Fitting a helical minibinder to phosphatidylethanolamine N-methyltransferase

A protein surface rich in leucine, valine and aromatic rings poses a problem of fit. Covering oily side chains releases ordered water, but a binder must also match their shape and accommodate the polar and charged groups among them. Here that surface belongs to phosphatidylethanolamine N-methyltransferase from Cereibacter sphaeroides, and the binder is a helical protein of 77 residues.

The target sequence is: MELDAVSRSYKRWAIYDFSFGKVSESPRRRTAAHVNARGGRVLEVGVGTGLSLPLYSHRVAVTGIDFSHEMLARAREKVEEMGLEPVKELRQMDARELDFPDETFDTVVAMFLVSVVPEPERVVSEMARVCRKGGEVVIVNHFARDKGPLAAVEKALARFENTLGWHSDFAIERVTADPRLEVVEQTPMSPGGLFTFLRFQRR

The starting binder is: SDLDDAVAAFVTLIFSNVMARQPTASQVDALSEMMDFIRKSDLGKSPKVRETVEFFSKELEYVLQDPSFRKLLTVNQ

In silico complex, binder last:
């Protein structure tokens, strides 16, 4: 990456936080409210630039991880500038090999992550492993739809997906197969049901 | 409408994910083609969708007009 690309990278993060932050705000707020109500130890897998971190209350102790050092740098800036006391640790980590003991967390959360990792089943397996029995795993993501007007739009745009590295055909079944995780809620979220809130009980 | 909001958000989601990942010149071109496709389709008849498409088209134009930035994108192909 050349110097101009690095300069553009900083501007991309401002655009990312503005555009993605706006469309993900409602599902992000509702997810954080649920997590806060549960309290306890929270792992957020794929914190990105830390858009969720200001939403956590003092009822939780949050550990956040992301693979990207660049995104974590933005997340750490938010924690420092805003004095986000609930956020106890931010670590660089590959979600396919979570460096935590089994059953460490009361709630394990992945928002807008599972469709962009190379091995989502492996990531979900690790999330289940580090979540305590009786705890919850929460996944918020866009998943493929079979029908309806949004499905038609997704199909119409599919021609661009390979070049863009974006795949709207990511099946919900990729993240619901772990035997330790029972789906206890599956709820469409705004805008327009674009995102799905999946809540699992850890057995 | 809820559909228009969802479509605008879907386009935003795609754009944001591509741009956050150090895009190649081919990916930037594909985003431009996607915006043009949407603009010319029935989806582009929605003021909300059109506003979103025009916003991102302008951002892509800015990226592509900078000689230093275009040179960098070409290296990544």
């Amino acid at each position: 990456m050349e110097l101009d690309a690095v300069s553009r990278s900083y501007k991309r993060w401002a655009i990312y936080d503005f555009s993605f932050g706006k469309v993900s705000e409602s599902p992000r707020r509702r997810t954080a409210a649920h997590v806060n109500a549960r309290g306890g130890r929270v792992l957020e897998v794929g914190v990105g630039t830390g858009l969720s971190l200001p939403l956590y209350s003092h009822r939780v102790a949050v550990t956040g991880i992301d693979f990207s050092h660049e995104m974590l740098a933005r997340a750490r800036e938010k924690v420092e500038e805003m004095g986000l006391e609930p956020v106890k640790e931010l670590r660089q980590m590959d979600a396919r090999e979570l460096d935590f003991p089994d059953e460490t967390f009361d709630t394990v959360v992945a928002m807008f992550l599972v469709s962009v990792v190379p091995e989502p089943e492996r990531v979900v397996s690790e999330m289940a492993r580090v979540c305590r029995k009786g705890g919850e795993v929460v996944i918020v993501n866009h998943f493929a739809r079979d029908k309806g007007p949004l499905a038609a739009v997704e199909k119409a745009l599919a021609r661009f997906e390979n070049t863009l590295g974006w795949h709207s055909d990511f099946a919900i079944e990729r993240v619901t197969a772990d035997p330790r995780l029972e789906v206890v809620e599956q709820t469409p979220m705004s805008p327009g049901g674009l995102f799905t809130f999946l809540r699992f009980q850890r057995r | 409408s809820d559909l228009d909001d969802a479509v605008a958000a879907f386009v935003t989601l795609i754009f944001s994910n591509v741009m956050a990942r150090q895009p190649t010149a081919s990916q930037v071109d594909a985003l431009s083609e996607m915006m043009d496709f949407i603009r010319k389709s029935d989806l582009g008849k929605s003021p909300k969708v059109r506003e979103t498409v025009e916003f991102f088209s302008k951002e892509l134009e800015y990226v592509l007009q900078d000689p230093s930035f275009r040179k960098l994108l070409t290296v990544n192909q």

All structures and changes in binding described here come from prediction, and none from measurement. Each design is compared with the parent sequence, meaning the best one so far.

With glutamate in place of Ala6 and valine in place of Ile14, predicted binding comes out weaker than for the parent sequence. Both sit in the binder's first helix. Glu6 still touches target Leu150 and Gly192 and adds a salt bridge to Arg145, while the smaller Val14 stays against target Trp166. However, binder Leu13 loses that tryptophan, so poorer packing may outweigh the new charge pair. The parent is kept.

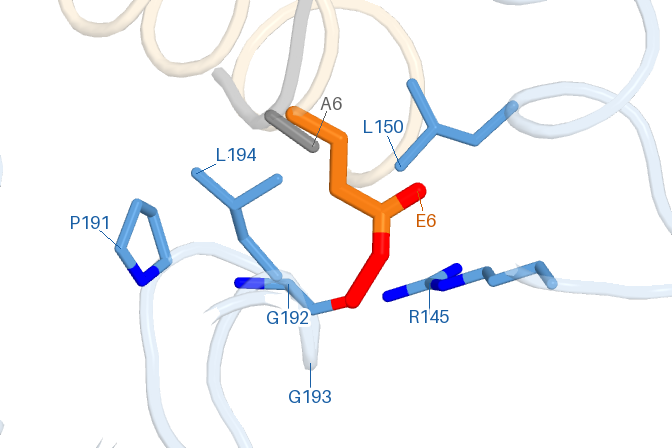
Glutamate in place of Ala6 near target Arg145, Leu150 and Gly192, with the old side chain gray, the new one orange and target residues blue. Only one of the repeated predictions is pictured each time, with dashes for its possible hydrogen bonds; the text goes by what most predictions agree on, which may be fewer bonds.

For phenylalanine in place of Asn17 and leucine in place of Met19, the computed effect on binding is about nil. Late in the first helix, Phe17 adds target Val116 and Gly165 to its contact with Trp166. Leu19 keeps a backbone hydrogen bond to target Arg12 and settles against that residue and Ile15. The added contacts bring no evident benefit, and neither replacement is retained.

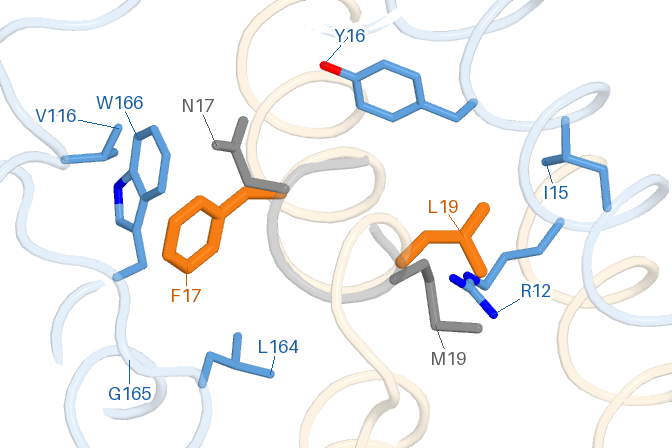
Phenylalanine in place of Asn17 and leucine in place of Met19, with target Arg12, Ile15, Val116 and Trp166.

Aspartate in place of Leu3 and lysine in place of Gln27 leave predicted affinity diminished. Asp3 still meets target Pro149, but offers a charge to a nonpolar ring. In the second helix, Gln27 hydrogen-bonds to the backbone of target Leu164, whereas lysine only grazes that residue and Thr163. Either change could be responsible, and both are dropped.

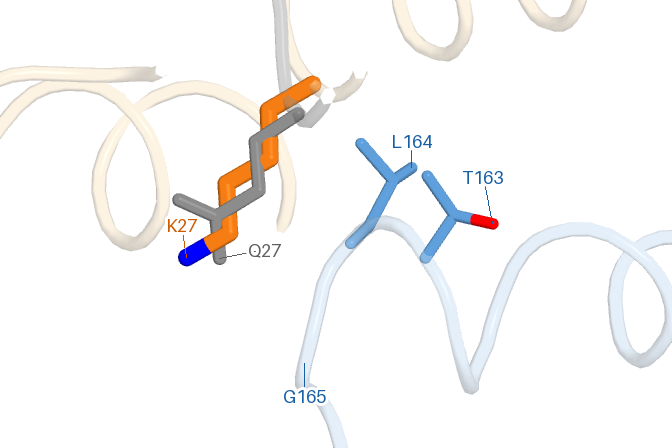
Lysine in place of Gln27, beside target Thr163, Leu164 and Gly165.

The variant with glycine in place of Ala9 and glutamate in place of Leu13 is predicted to be a stronger binder than its parent. Leu13, midway along the first helix, lies among target Phe20, Trp166 and Phe195. Glutamate keeps these neighbors and adds a hydrogen bond to target His142. Its methylene groups plausibly suit the rings while its carboxylate satisfies the histidine. Gly9 largely gives up alanine's contact with target Val23 and Pro191, while binder Asp2, Leu3 and Asp5 gain contacts, perhaps because the helix can settle differently. The credit cannot be divided, and both replacements enter the parent sequence.

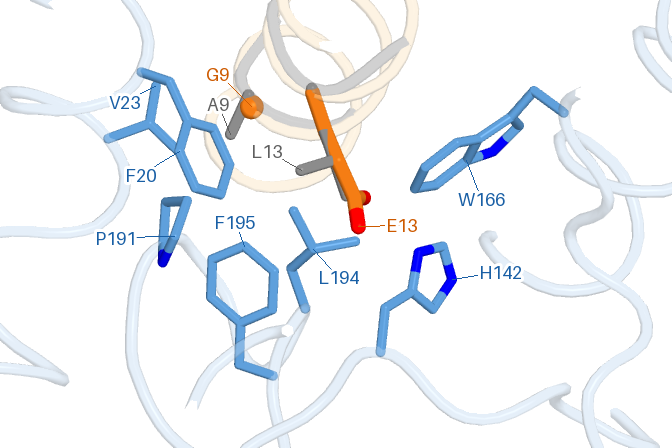
Glutamate in place of Leu13 and glycine in place of Ala9, with target Phe20, Val23, His142, Trp166 and Phe195.

With valine in place of Ala30 and tyrosine in place of Phe37, the modelled interface binds about as well as before. Both lie in the second helix. Val30 reaches target Phe160 as well as Thr163 and Leu164, while Tyr37 keeps target Leu157 and Phe160 but loses Ala156 and Arg159. A gain and a loss may be cancelling. The parent stands.

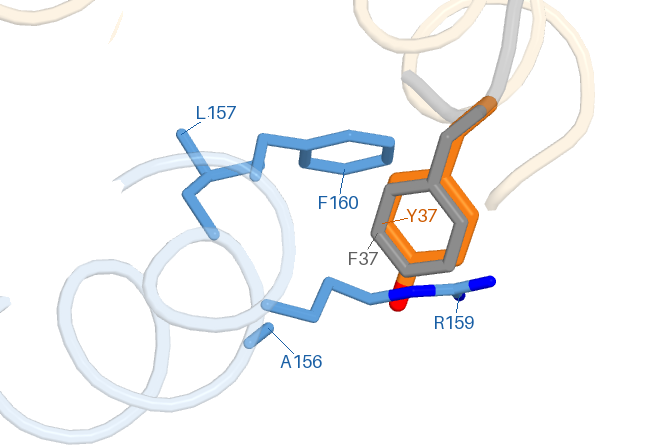
Tyrosine in place of Phe37, near target Ala156, Leu157, Arg159 and Phe160.

Phenylalanine in place of Glu13, aspartate in place of Ser68 and serine in place of Gln77 are expected to make the binder less sticky toward the target. Phe13 meets target Phe20, Phe112 and Phe195, but loses Trp166 and the hydrogen bond to His142. In the fourth helix, Asp68 gains a salt bridge to target Arg8 but approaches the like charge of target Asp4. Binder position 77 makes no lasting contact either way. The lost histidine bond is a plausible cause, and the design is set aside.

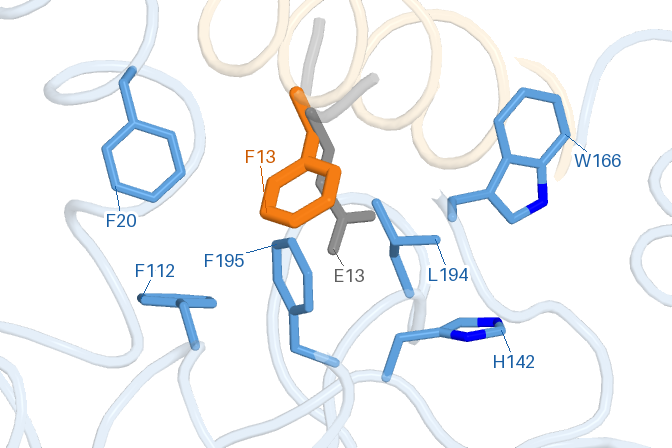
Phenylalanine in place of Glu13, among target Phe20, Phe112, His142 and Phe195.

With threonine in place of Phe10 and arginine in place of Phe15, computed binding comes out weaker. From the first helix, Phe10 spans target His142, Val153, Glu154, Leu157, Ser168 and Leu194, whereas threonine touches only Trp166. Arg15 gains target Ile15, but binder Glu13 loses packing against target His142 and Trp166. A small polar residue may fill the space at position 10 poorly and unsettle the glutamate a turn away. Neither replacement is kept.

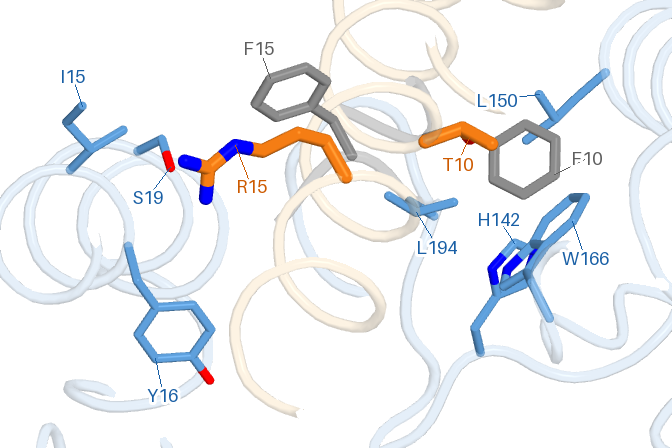
Threonine in place of Phe10 and arginine in place of Phe15, with target Ile15, His142, Trp166 and Leu194.

Arginine in place of Tyr62 and lysine in place of Leu64 have essentially no predicted effect on binding. These third-helix positions make no persistent contact with the target before or after, which probably explains why they tolerate charge. The parent is unchanged.

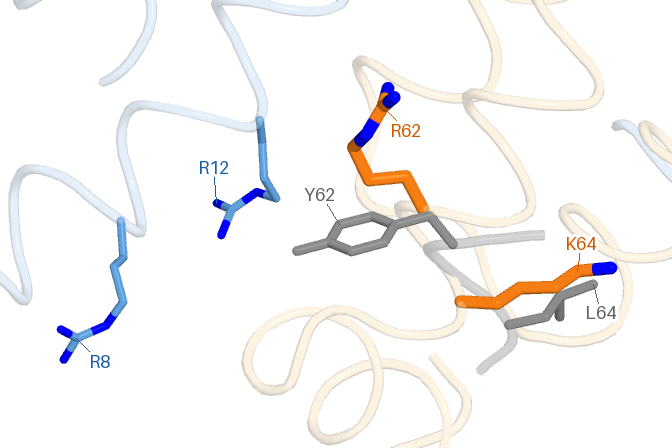
Arginine in place of Tyr62 and lysine in place of Leu64, with target Arg8 and Arg12.

Aspartate in place of Leu3, glutamate in place of Ala6 and asparagine in place of Gln27 leave modelled affinity below the parent's. Glu6 again pairs with target Arg145, and also bonds to the backbone of Gly193. But Asp3 loses target Leu150, the shorter Asn27 loses the backbone hydrogen bond to target Leu164, and binder Glu13 loses its bond to target His142. Once more, a design with this salt bridge is discarded, though the blame cannot be placed on one residue.

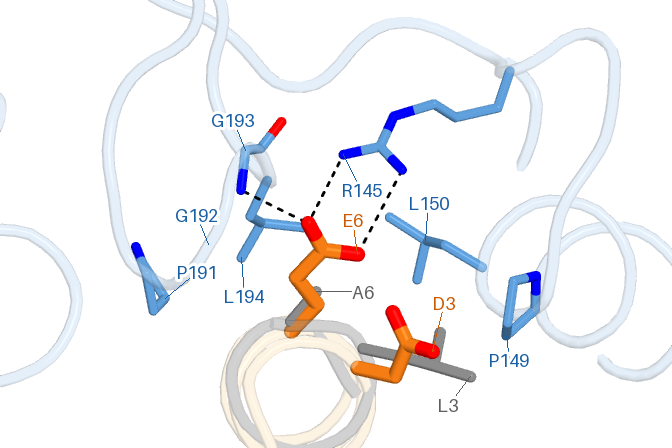
Glutamate in place of Ala6 and aspartate in place of Leu3, near target Arg145, Pro149, Leu150 and Gly193.

The variant with leucine in place of Phe15, valine in place of Met34 and tyrosine in place of Phe37 is computed to be a weaker binder. Position 15 has no steady partner in either form, and Val34 keeps methionine's contacts with target Leu157 and Phe160. Tyr37 retains only target Ala156, losing Leu157, Arg159 and Phe160. Tyrosine has now covered less of this helix twice, perhaps because its hydroxyl favors water, although the shorter valine may also matter. The parent stays.

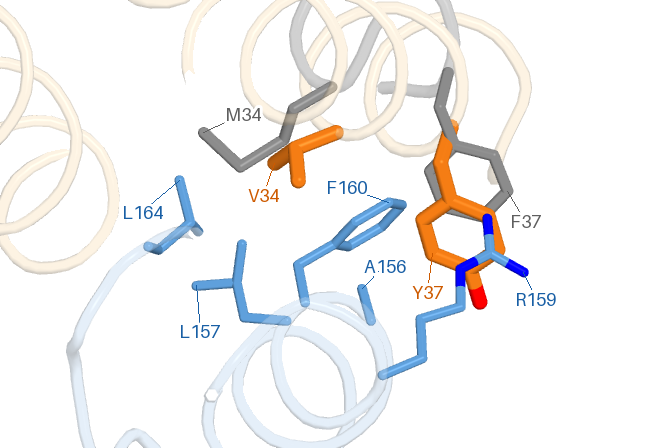
Tyrosine in place of Phe37 and valine in place of Met34, with target Ala156, Leu157, Arg159 and Phe160.

With leucine in place of Phe10, tyrosine in place of Ala20 and glutamate in place of Phe56, the interface is predicted to bind much as before. Leu10 exchanges the ring's broad contacts for target Trp166 and Leu194. Where Ala20 merely brushes target Trp13, tyrosine lies against Arg12, Trp13 and Tyr16 and bonds to the Arg12 backbone. In the third helix, Glu56 nearly loses target Ser19. These effects may offset one another, and none of the replacements is adopted here.

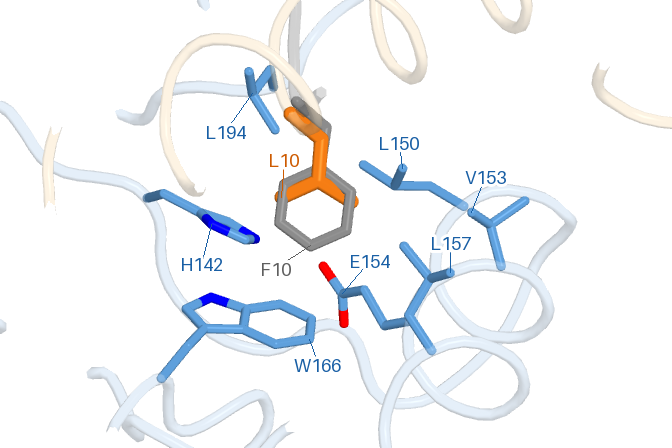
Leucine in place of Phe10, with target His142, Leu157, Trp166 and Leu194.

Alanine in place of Glu59, phenylalanine in place of Leu60 and aspartate in place of Gln65 make the binder no more or less sticky in the prediction. All are in the third helix. Position 59 skims target Ile15 either way, position 60 has no stable partner, and Asp65 only just reaches target Arg8. Such marginal contacts probably count for little, and the parent remains.

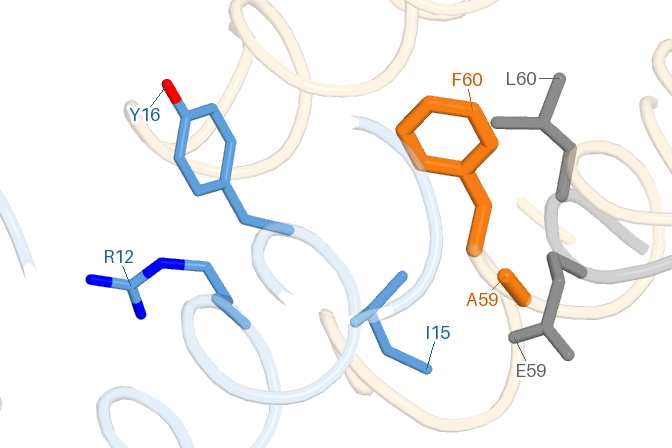
Alanine in place of Glu59 and phenylalanine in place of Leu60, with target Arg12, Ile15 and Tyr16.

With serine in place of Ala6, tyrosine in place of Ala30 and arginine in place of Asp66, predicted binding comes out weaker. Ser6 keeps target Leu150 and Gly192, but brings a hydroxyl to an oily spot. Tyr30 adds target Phe160, while binder Glu33 loses it, which could reflect crowding. In a loop, Arg66 trades a faint contact with target Arg8 for contact with Ala5 and a hydrogen bond to Ser9. The contacts single out no cause, and all three are dropped.

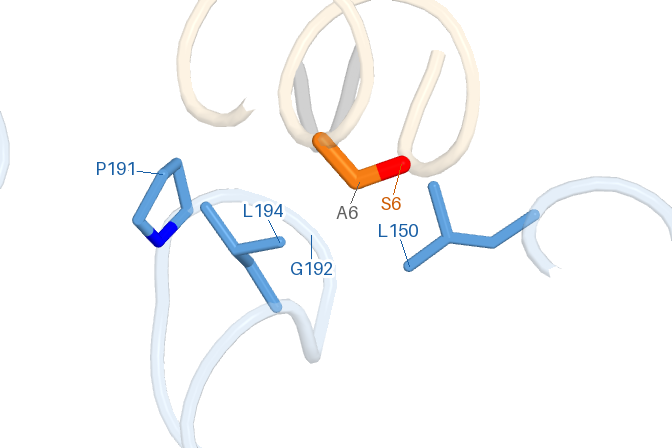
Serine in place of Ala6, near target Leu150, Pro191 and Gly192.

For methionine in place of Phe10, tyrosine in place of Ala30 and aspartate in place of Tyr62, the computed effect on binding is unfavorable. Met10 touches target Leu150, Trp166 and Leu194, Tyr30 again adds target Phe160, and Asp62 finds no lasting partner. Meanwhile binder Glu13 loses target His142, hydrogen bond included, and Trp166. As with threonine, the change at position 10 may disturb the glutamate, although Tyr30 is also suspect. The parent is retained.

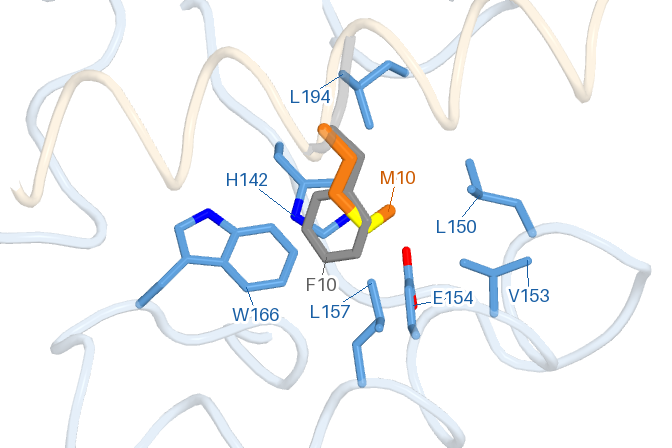
Methionine in place of Phe10, with target His142, Leu150, Trp166 and Leu194.

Leucine in place of Phe10 and arginine in place of Tyr62 leave predicted affinity slightly improved. Leu10 again rests on target Trp166 and Leu194, and Arg62 has no steady contact. Leucine touches less than phenylalanine does, yet binder Glu13 keeps its contact with target His142, unlike in the threonine and methionine designs. Leucine may therefore fill the space without disturbing its neighbor. Each replacement has already appeared in a neutral design, so this inference is tentative. Both join the parent sequence.

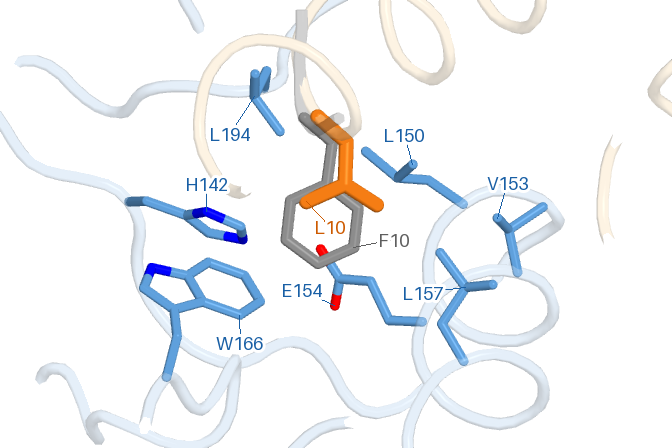
Leucine in place of Phe10, among target His142, Val153, Trp166 and Leu194.

The variant with arginine in place of Gln22, valine in place of Ala30 and methionine in place of Phe69 is predicted to be a slightly stronger binder. Val30 adds target Phe160 to alanine's contacts with Thr163 and Leu164. Arg22, in a loop, only grazes target Arg12, as glutamine does, and Met69 in the fourth helix just reaches target Lys11. Elsewhere, binder Phe15 gains target Ile15 and Ser19, and binder Arg21 bonds to the backbone of target Gly165, while binder Gln27 lets go of target Leu164. Valine's compact nonpolar packing is a likely but unproven contributor. All three are carried forward.

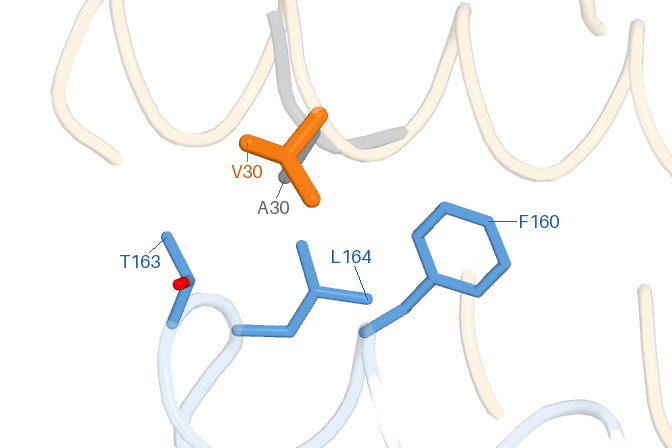
Valine in place of Ala30, beside target Phe160, Thr163 and Leu164.

With alanine in place of Gly9 and isoleucine in place of Val30, the modelled interface binds slightly worse. Ala9 regains target Val23 and Pro191, but binder Asp2, Asp5 and Glu13 lose target Gly192, Pro191 and Phe195, respectively. Ile30 reaches nothing that valine does not. The added bulk at either position may hinder close seating, and the parent is kept.

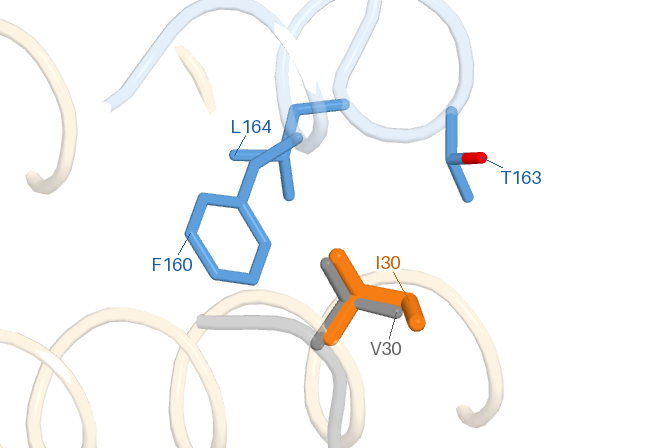
Isoleucine in place of Val30, beside target Phe160, Thr163 and Leu164.

The best design overall thus carries Gly9, Leu10, Glu13, Arg22, Val30, Arg62 and Met69. It is predicted to bind far better than the starting binder, and its interface is modelled with confidence.

Its sequence is: SDLDDAVAGLVTEIFSNVMARRPTASQVDVLSEMMDFIRKSDLGKSPKVRETVEFFSKELERVLQDPSMRKLLTVNQ

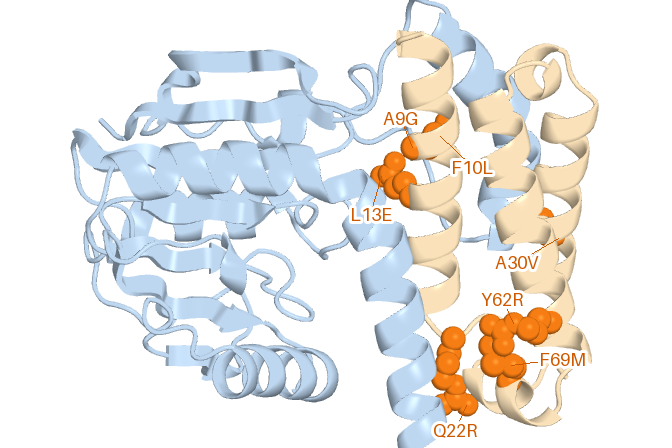
The whole final complex, with the target pale blue, the binder pale orange and side chains that differ from the start as orange spheres.

For this target, the predictions favor an interface carried by the binder's first two helices. On the first, they favor glutamate at position 13, bonded to target His142 amid aromatic rings, together with glycine at 9 and leucine at 10. Nonpolar residues at 3 and 6 cover the region around target Leu150. On the second helix, they favor glutamine at 27 to reach the target backbone, and valine at 30, methionine at 34 and phenylalanine at 37 to cover the stretch from target Leu157 to Leu164. The third-helix positions that were varied appear to matter less.

The predictions discourage changes that separate binder Glu13 from target His142, including the designs with threonine or methionine at 10. They also weigh against acidic residues at 3 and 6, even where a salt bridge forms, and give no support to tyrosine at 30 or 37. Because the replacements come in groups, each preference is an inference, but together they favor side chains that fit and preserve their neighbors' contacts over those that merely touch more of the target.